# Shaping a minibinder against RecX

A methionine near the end of a helix, with a long, flexible, oily side chain, marks this site on the regulatory protein RecX from Pseudomonadota. The binder is a 94-residue miniprotein. Every structure and binding outcome here comes from computation, not measurement.

Target sequence, possibly a single domain: MSEADKARQALYATVTRQIESNTPPAAGKAMKRLREKGYSDEQAMGLIAAALSHEMTTVMKSGTTYNAARYAKSLDRLPKLPWSKA

Starting binder: PPPNPEGMTLEEQVRVGYALGAALIVHRPESERRRVLNAFERRMRRIVRGDPEAERLFEELRRLLEQYVDDDGDDDDDDDEVFDALPDILFGNQ

Predicted complex (target, then binder):
Amino acid sequence: MSEADKARQALYATVTRQIESNTPPAAGKAMKRLREKGYSDEQAMGLIAAALSHEMTTVMKSGTTYNAARYAKSLDRLPKLPWSKA
Amino acid sequence: PPPNPEGMTLEEQVRVGYALGAALIVHRPESERRRVLNAFERRMRRIVRGDPEAERLFEELRRLLEQYVDDDGDDDDDDDEVFDALPDILFGNQ
Repeated sequence: MSEADKARQALYATVTRQIESNTPPAAGKAMKRLREKGYSDEQAMGLIAAALSHEMTTVMKSGTTYNAARYAKSLDRLPKLPWSKA
Repeated sequence: PPPNPEGMTLEEQVRVGYALGAALIVHRPESERRRVLNAFERRMRRIVRGDPEAERLFEELRRLLEQYVDDDGDDDDDDDEVFDALPDILFGNQ
């Protein structure tokens, strides 16, 4: 399994735990909303994982801590991806 | 005192961060990998600072990344852009 595959799996595992524990609540809300918009579970999982990866990238780039409010904002904008060029 | 992160434990941050770092490093040409590792390491150390268990976990995982990197020192510290490759690596993104 490639390092990229392993990274995706790590993101998916964390998102799954977030949804199952409702922590943060925004993760479960995003899953429900994306399903209501017609996304498959696989598509919704990928979009949420993309938002999580963006939060971790922001943390690493800035050297700050994980920010639950910033992550929730990224989740609320899905399916618009946080790194998209305008 | 450090904030208590909601939705992501510090252990999860270390494990996800490590996996992202590994993907970044192997994506780069060999000549760039030391620079990427140094940038990644510097960022992750800030994240785990003040939590001995997270620091220990990161140091154990970081050592695995050395297998991908030659000892050619590249001390370039203009490094925020290395992380911009992640969306394409992970999701084949536009």

Each variant is built on the reference, the best design so far, and compared with it. Changes are always in the binder.

1. What do P to K at position 5 and D to E at position 84 do to binding? P5, in a loop, grazes target Y66, while D84, in helix 4, forms a salt bridge with target K61. Predicted binding is about the same, so the starting design remains the reference. K5 brushes target T23, and E84 keeps the bridge, suggesting that either acid can reach the lysine.

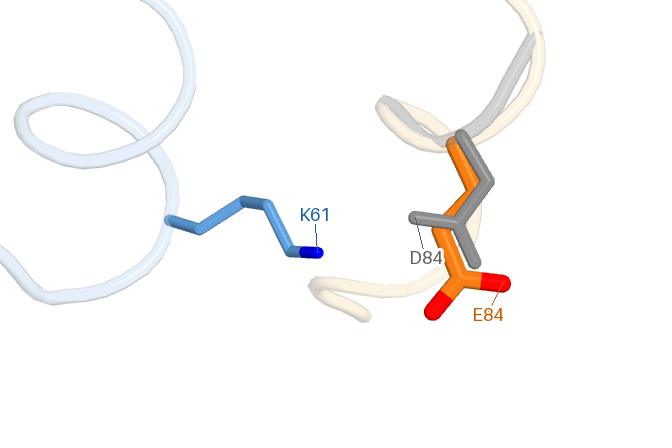
D to E at position 84 beside target K61, with the old side chain gray, the new one orange and the target blue. The close-ups each come from a single predicted structure, whose polar contacts are dashed; the text counts only contacts that most of the models share.

2. Are G to A at position 21 and I to V at position 89 favourable? G21, in helix 1, has no stable target contact, and I89, in helix 4, skims target A4 and R8. The pair is predicted to be favourable and becomes the reference. Neither position alters its contacts, though binder V16 now meets target M56. Alanine may steady the helix, but neither change can be credited alone.

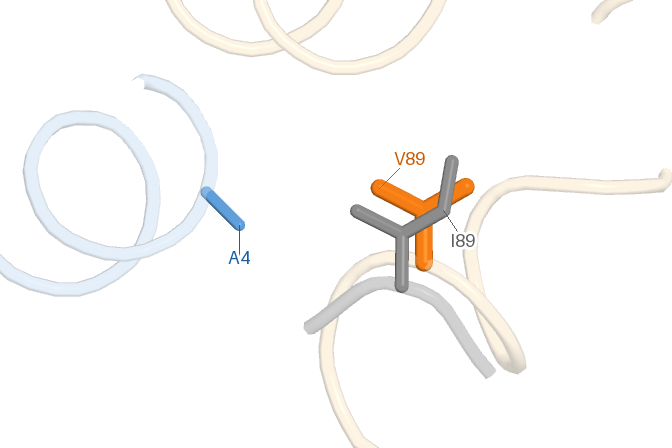
I to V at position 89, with target A4.

3. Do E to D at position 12 and R to Y at position 43 improve on the reference? E12, in helix 1, lies against target R17 and forms a salt bridge with it. R43, in helix 2, rests on target M60 and G63 and hydrogen-bonds to the backbone of M60 and K61. No, this is a predicted step backward. D12 keeps only the bridge, and Y43 only the packing on M60. Arginine probably suits the free backbone carbonyls at this helix end better.

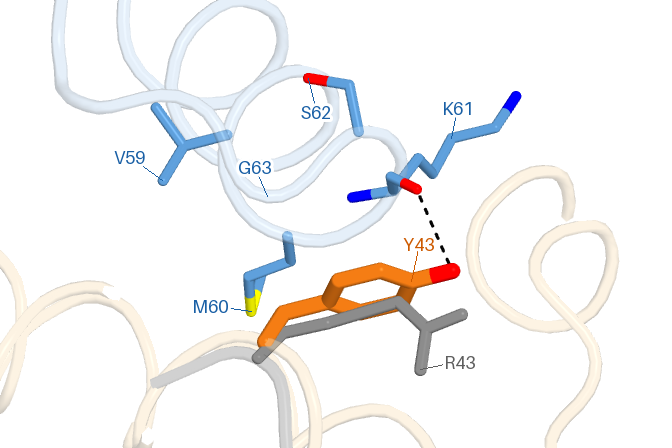
R to Y at position 43, with target V59, M60, K61, S62 and G63.

4. How does binding respond to L to Y at position 20 and A to K at position 23? Both lie in helix 1, L20 against target M56 and M60, and A23 against target E3. Predicted binding falls sharply. Y20 hydrogen-bonds to target S53 and keeps M56 but leaves M60, while K23 meets target E3 and A4 without a salt bridge. Binder Q13 also loses target Y66, so the larger side chains may be displacing the helix.

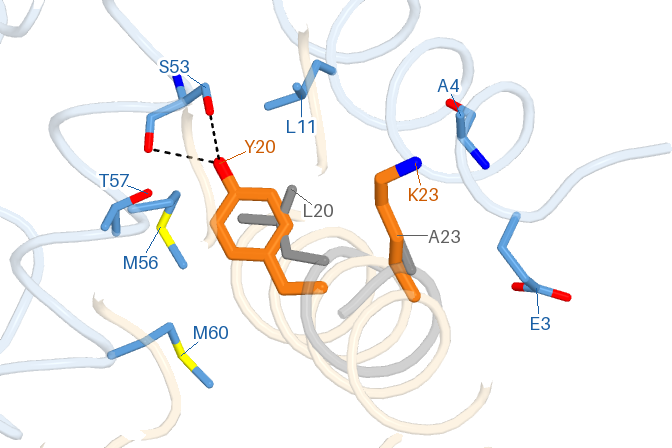
L to Y at position 20 and A to K at position 23, with target E3, A4, L11, S53, M56, T57 and M60.

5. Do L to I at position 20 and R to M at position 43 help or hurt? L20 lies across target M56 and M60, and R43 bonds to the backbone at that helix's end. They are predicted to hurt badly. I20 only grazes its neighbours, and M43 touches target M60 without hydrogen bonds. Isoleucine's early branch may fit less well than leucine's shape, and methionine cannot replace arginine's hydrogen-bond donors.

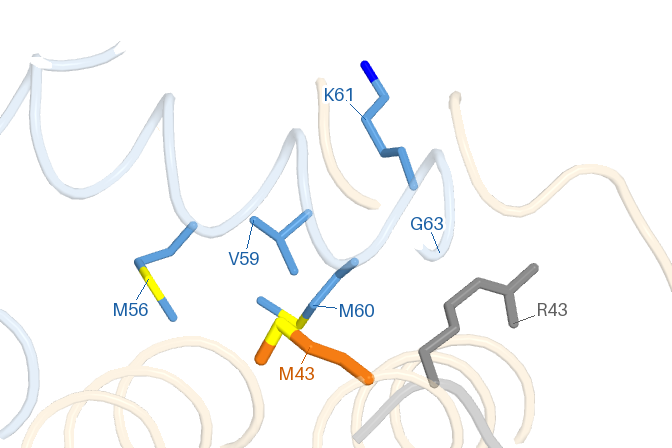
R to M at position 43, with target M56, V59, M60, K61 and G63.

6. Would Q to E at position 13 and F to E at position 83 be an improvement? Q13, in helix 1, contacts target M56 and Y66 and hydrogen-bonds to the Y66 backbone. F83, in helix 4, covers target M60 and K61. No, the prediction is far worse. E13 loses the bond and most of its packing, and E83 trades its packing for a salt bridge with K61. Charge probably substitutes poorly for an amide and a nonpolar ring here.

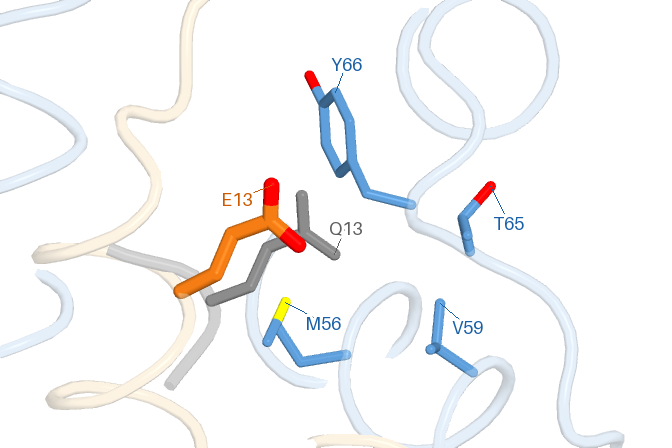
Q to E at position 13, with target M56, V59, T65 and Y66.

7. What follows from A to P at position 22 and L to I at position 90? A22, in helix 1, touches target E3, and the backbone of L90, in helix 4, hydrogen-bonds to target R8. Predicted binding is reduced. Both contacts survive and I90 adds packing on target A7, R8 and L11, but binder G7, M8 and E12 lose contacts. Proline may distort helix 1 enough to outweigh the gains.

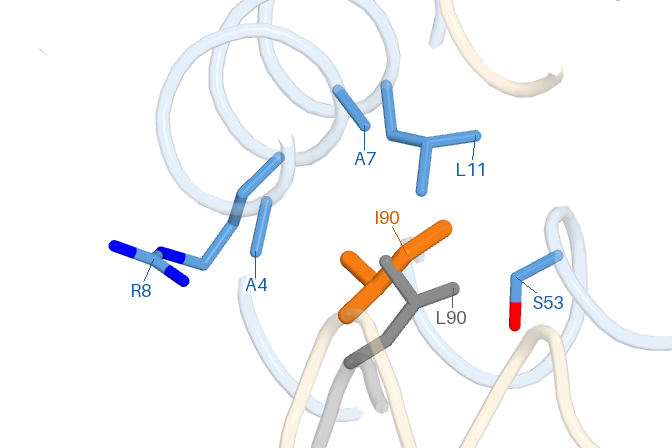
L to I at position 90, with target A4, A7, R8, L11 and S53.

8. Are I to V at position 47 and D to E at position 80 favourable or unfavourable? I47, in helix 2, sits against the target loop of G63, T64 and T65, and D80, in helix 4, against target K61. They are favourable in the prediction, and this variant becomes the reference. Both new residues keep the same partners, so the contacts do not explain the gain.

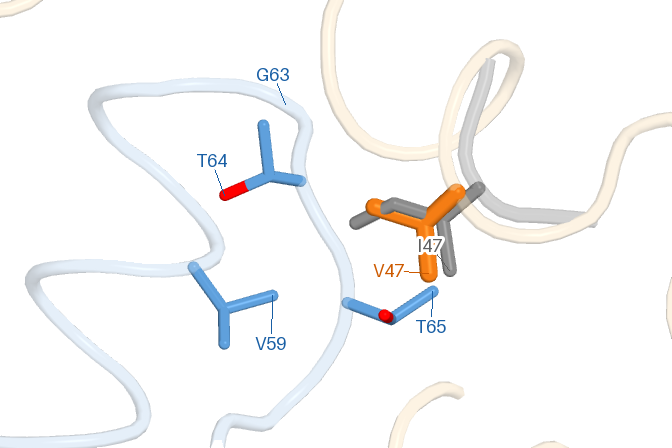
I to V at position 47, with target V59, G63, T64 and T65.

9. Do N to P at position 4 and G to A at position 17 beat the reference? N4, in a loop, has no lasting target contact, while G17, in helix 1, lightly touches target M56 and M60. No, they are predicted to be roughly equal to it. P4 brushes target T23. A17 settles against M60, but binder L20 loses M56 and binder F40 loses M60, which may cancel the benefit.

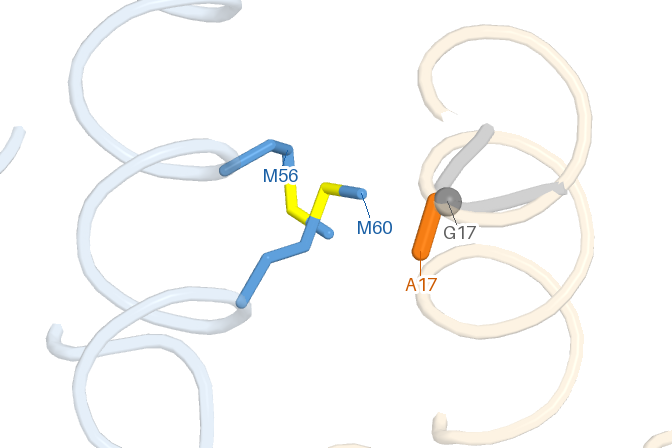
G to A at position 17, with target M56 and M60.

10. What is the effect of G to A at position 17 with D to E at position 71? G17 grazes the target's M56 and M60, and D71, in a loop, has no regular partner. Predicted binding is essentially unaltered. E71 stays free, and A17 again gains M60 as binder L20 and F40 give up contacts. The added methyl seems merely to redistribute packing.

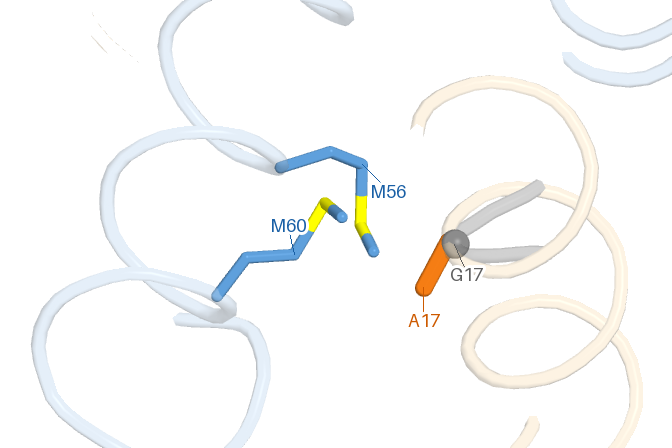
G to A at position 17, with target M56 and M60.

11. Are M to R at position 44 and F to W at position 83 favourable? M44, in helix 2, skims target V59 and M60, and F83 rests on target M60 and K61. They are predicted to be strongly unfavourable. R44 finds no stable partner. W83 in the binder keeps the old contacts, but binder L20 loses M60. The larger ring may crowd this patch, and arginine may suit its oily edge poorly.

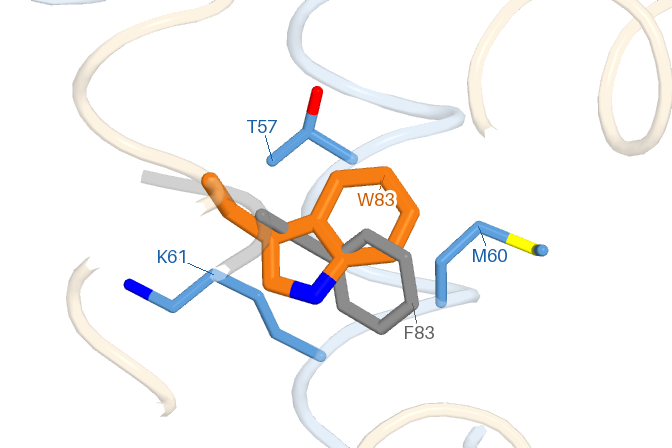
F to W at position 83, with target T57, M60 and K61.

12. Is anything gained by D to E at positions 71 and 77? Neither loop residue has a consistent target contact. No, predicted binding is roughly equal. The glutamates make none either, and with the charge preserved, the target presumably sees little difference.

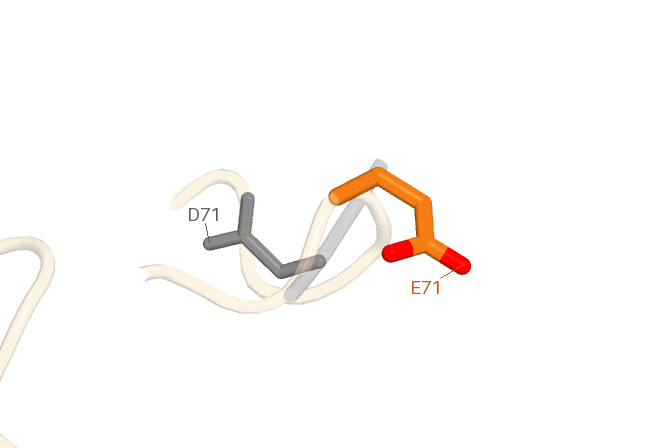
D to E at position 71, with no target residue close enough to draw.

13. What do V to F at position 47 and F to W at position 83 mean for binding? V47 meets target G63, T64 and T65, while F83 covers target M60 and K61. Predicted binding is reduced. Both keep their partners and F47 adds target V59, yet binder Q13 loses its bond to target Y66. As in variant 11, binder L20 leaves M60, hinting that tryptophan disturbs the packing.

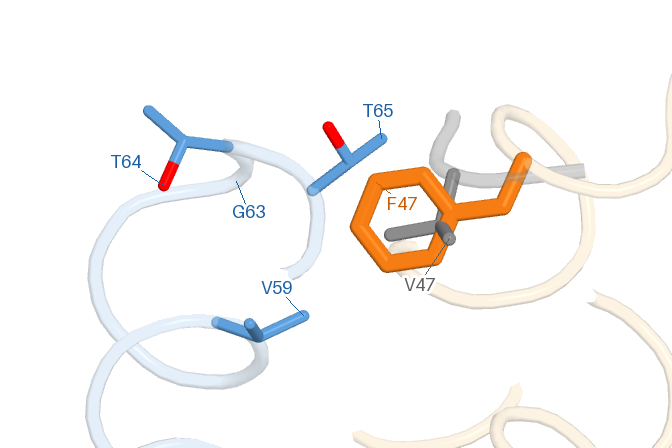
V to F at position 47, with target V59, G63, T64 and T65.

14. Do G to A at position 17 and F to Y at position 40 help or hurt? G17 only grazes target M56 and M60, and F40, in helix 2, presses on M60. Neither, as the pair is predicted to be neutral. A17 and Y40 both contact M60, while binder L20 again loses M56. The ring apparently serves with or without a hydroxyl.

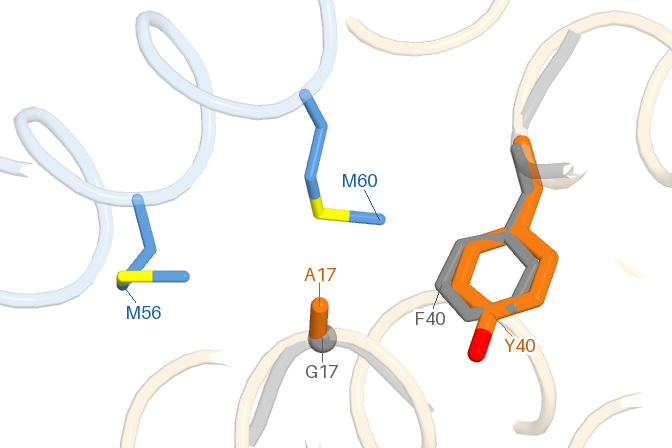
G to A at position 17 and F to Y at position 40, with target M56 and M60.

15. Do R to A at position 43 and V to I at position 47 improve matters? R43 contacts target M60, K61 and G63 and bonds to the K61 backbone, while V47 lies on the adjoining loop. No, this is a large predicted step backward. A43 touches target V59 and M60 without hydrogen bonding, and I47 leaves the loop, only brushing V59. Isoleucine held that loop in earlier references, so losing arginine is the likelier cause.

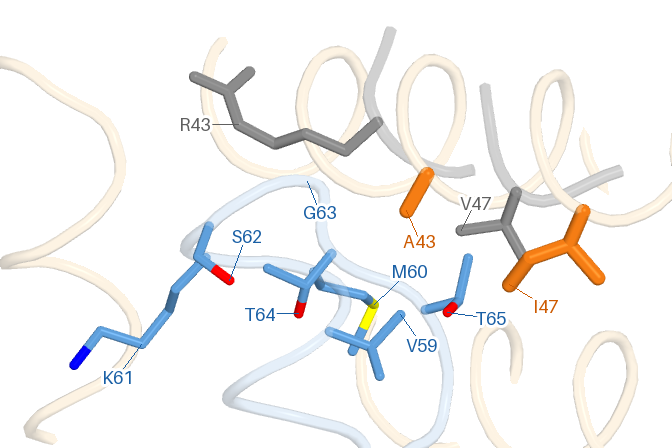
R to A at position 43 and V to I at position 47, with target V59, M60, K61, S62, G63, T64 and T65.

16. How is binding affected by E to S at position 80 and V to A at position 89? E80 lies against target K61, and V89 skims target A4 and R8. Predicted binding is about the same, and the reference stays. S80 still touches K61 and A89 still grazes A4, suggesting that position 80 needs no charge and position 89 little bulk.

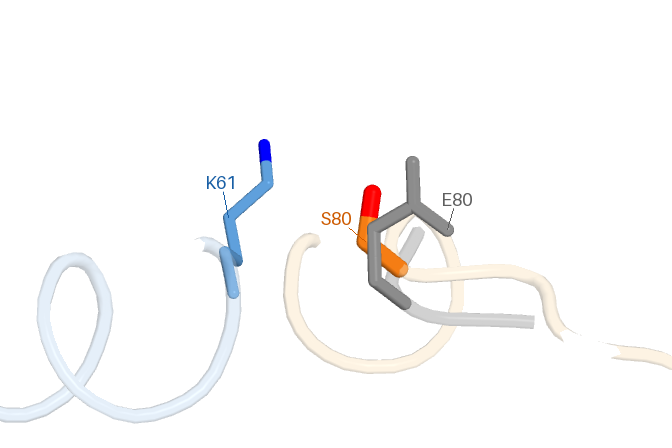
E to S at position 80, with target K61.

The best design is variant 8, which carries G to A at position 21, I to V at positions 47 and 89, and D to E at position 80. It is predicted to bind far better than the start, with a confidently modelled interface.

Final binder: PPPNPEGMTLEEQVRVGYALAAALIVHRPESERRRVLNAFERRMRRVVRGDPEAERLFEELRRLLEQYVDDDGDDDDDDEEVFDALPDVLFGNQ

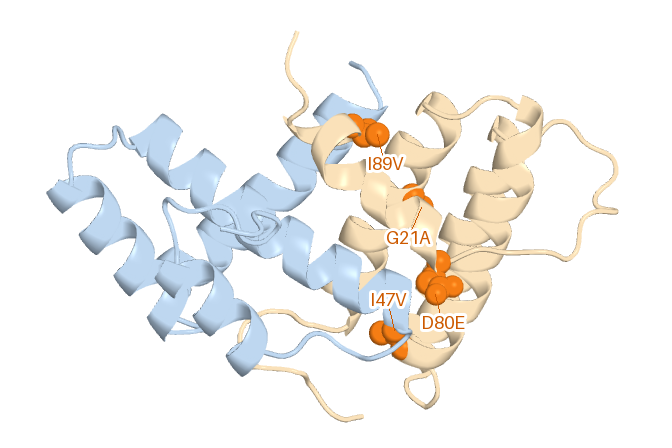
The final complex, with the target pale blue, the binder pale orange and side chains that differ from the start as orange spheres.

What does this target want from a binder? The predictions favour close nonpolar packing around target M56 and M60, from leucine at binder position 20, phenylalanine or tyrosine at 40, and phenylalanine at 83, with M8 and V16 extending the patch. They favour arginine at 43 for the backbone at the target helix's end, glutamine at 13 for the backbone of target Y66, and compact valine at 47 for the loop between. Acids at 12 and 84 pair with target R17 and K61, while positions 4, 5, 71 and 77 appear tolerant.

Because the changes come in pairs, individual blame is uncertain. Still, the predictions argue against replacing binder R43 or L20, putting charge at 13, 44 or 83, adding bulk at 23, 47 or 83, or placing proline within helix 1. A new contact seems worth little when it costs established packing or backbone hydrogen bonds.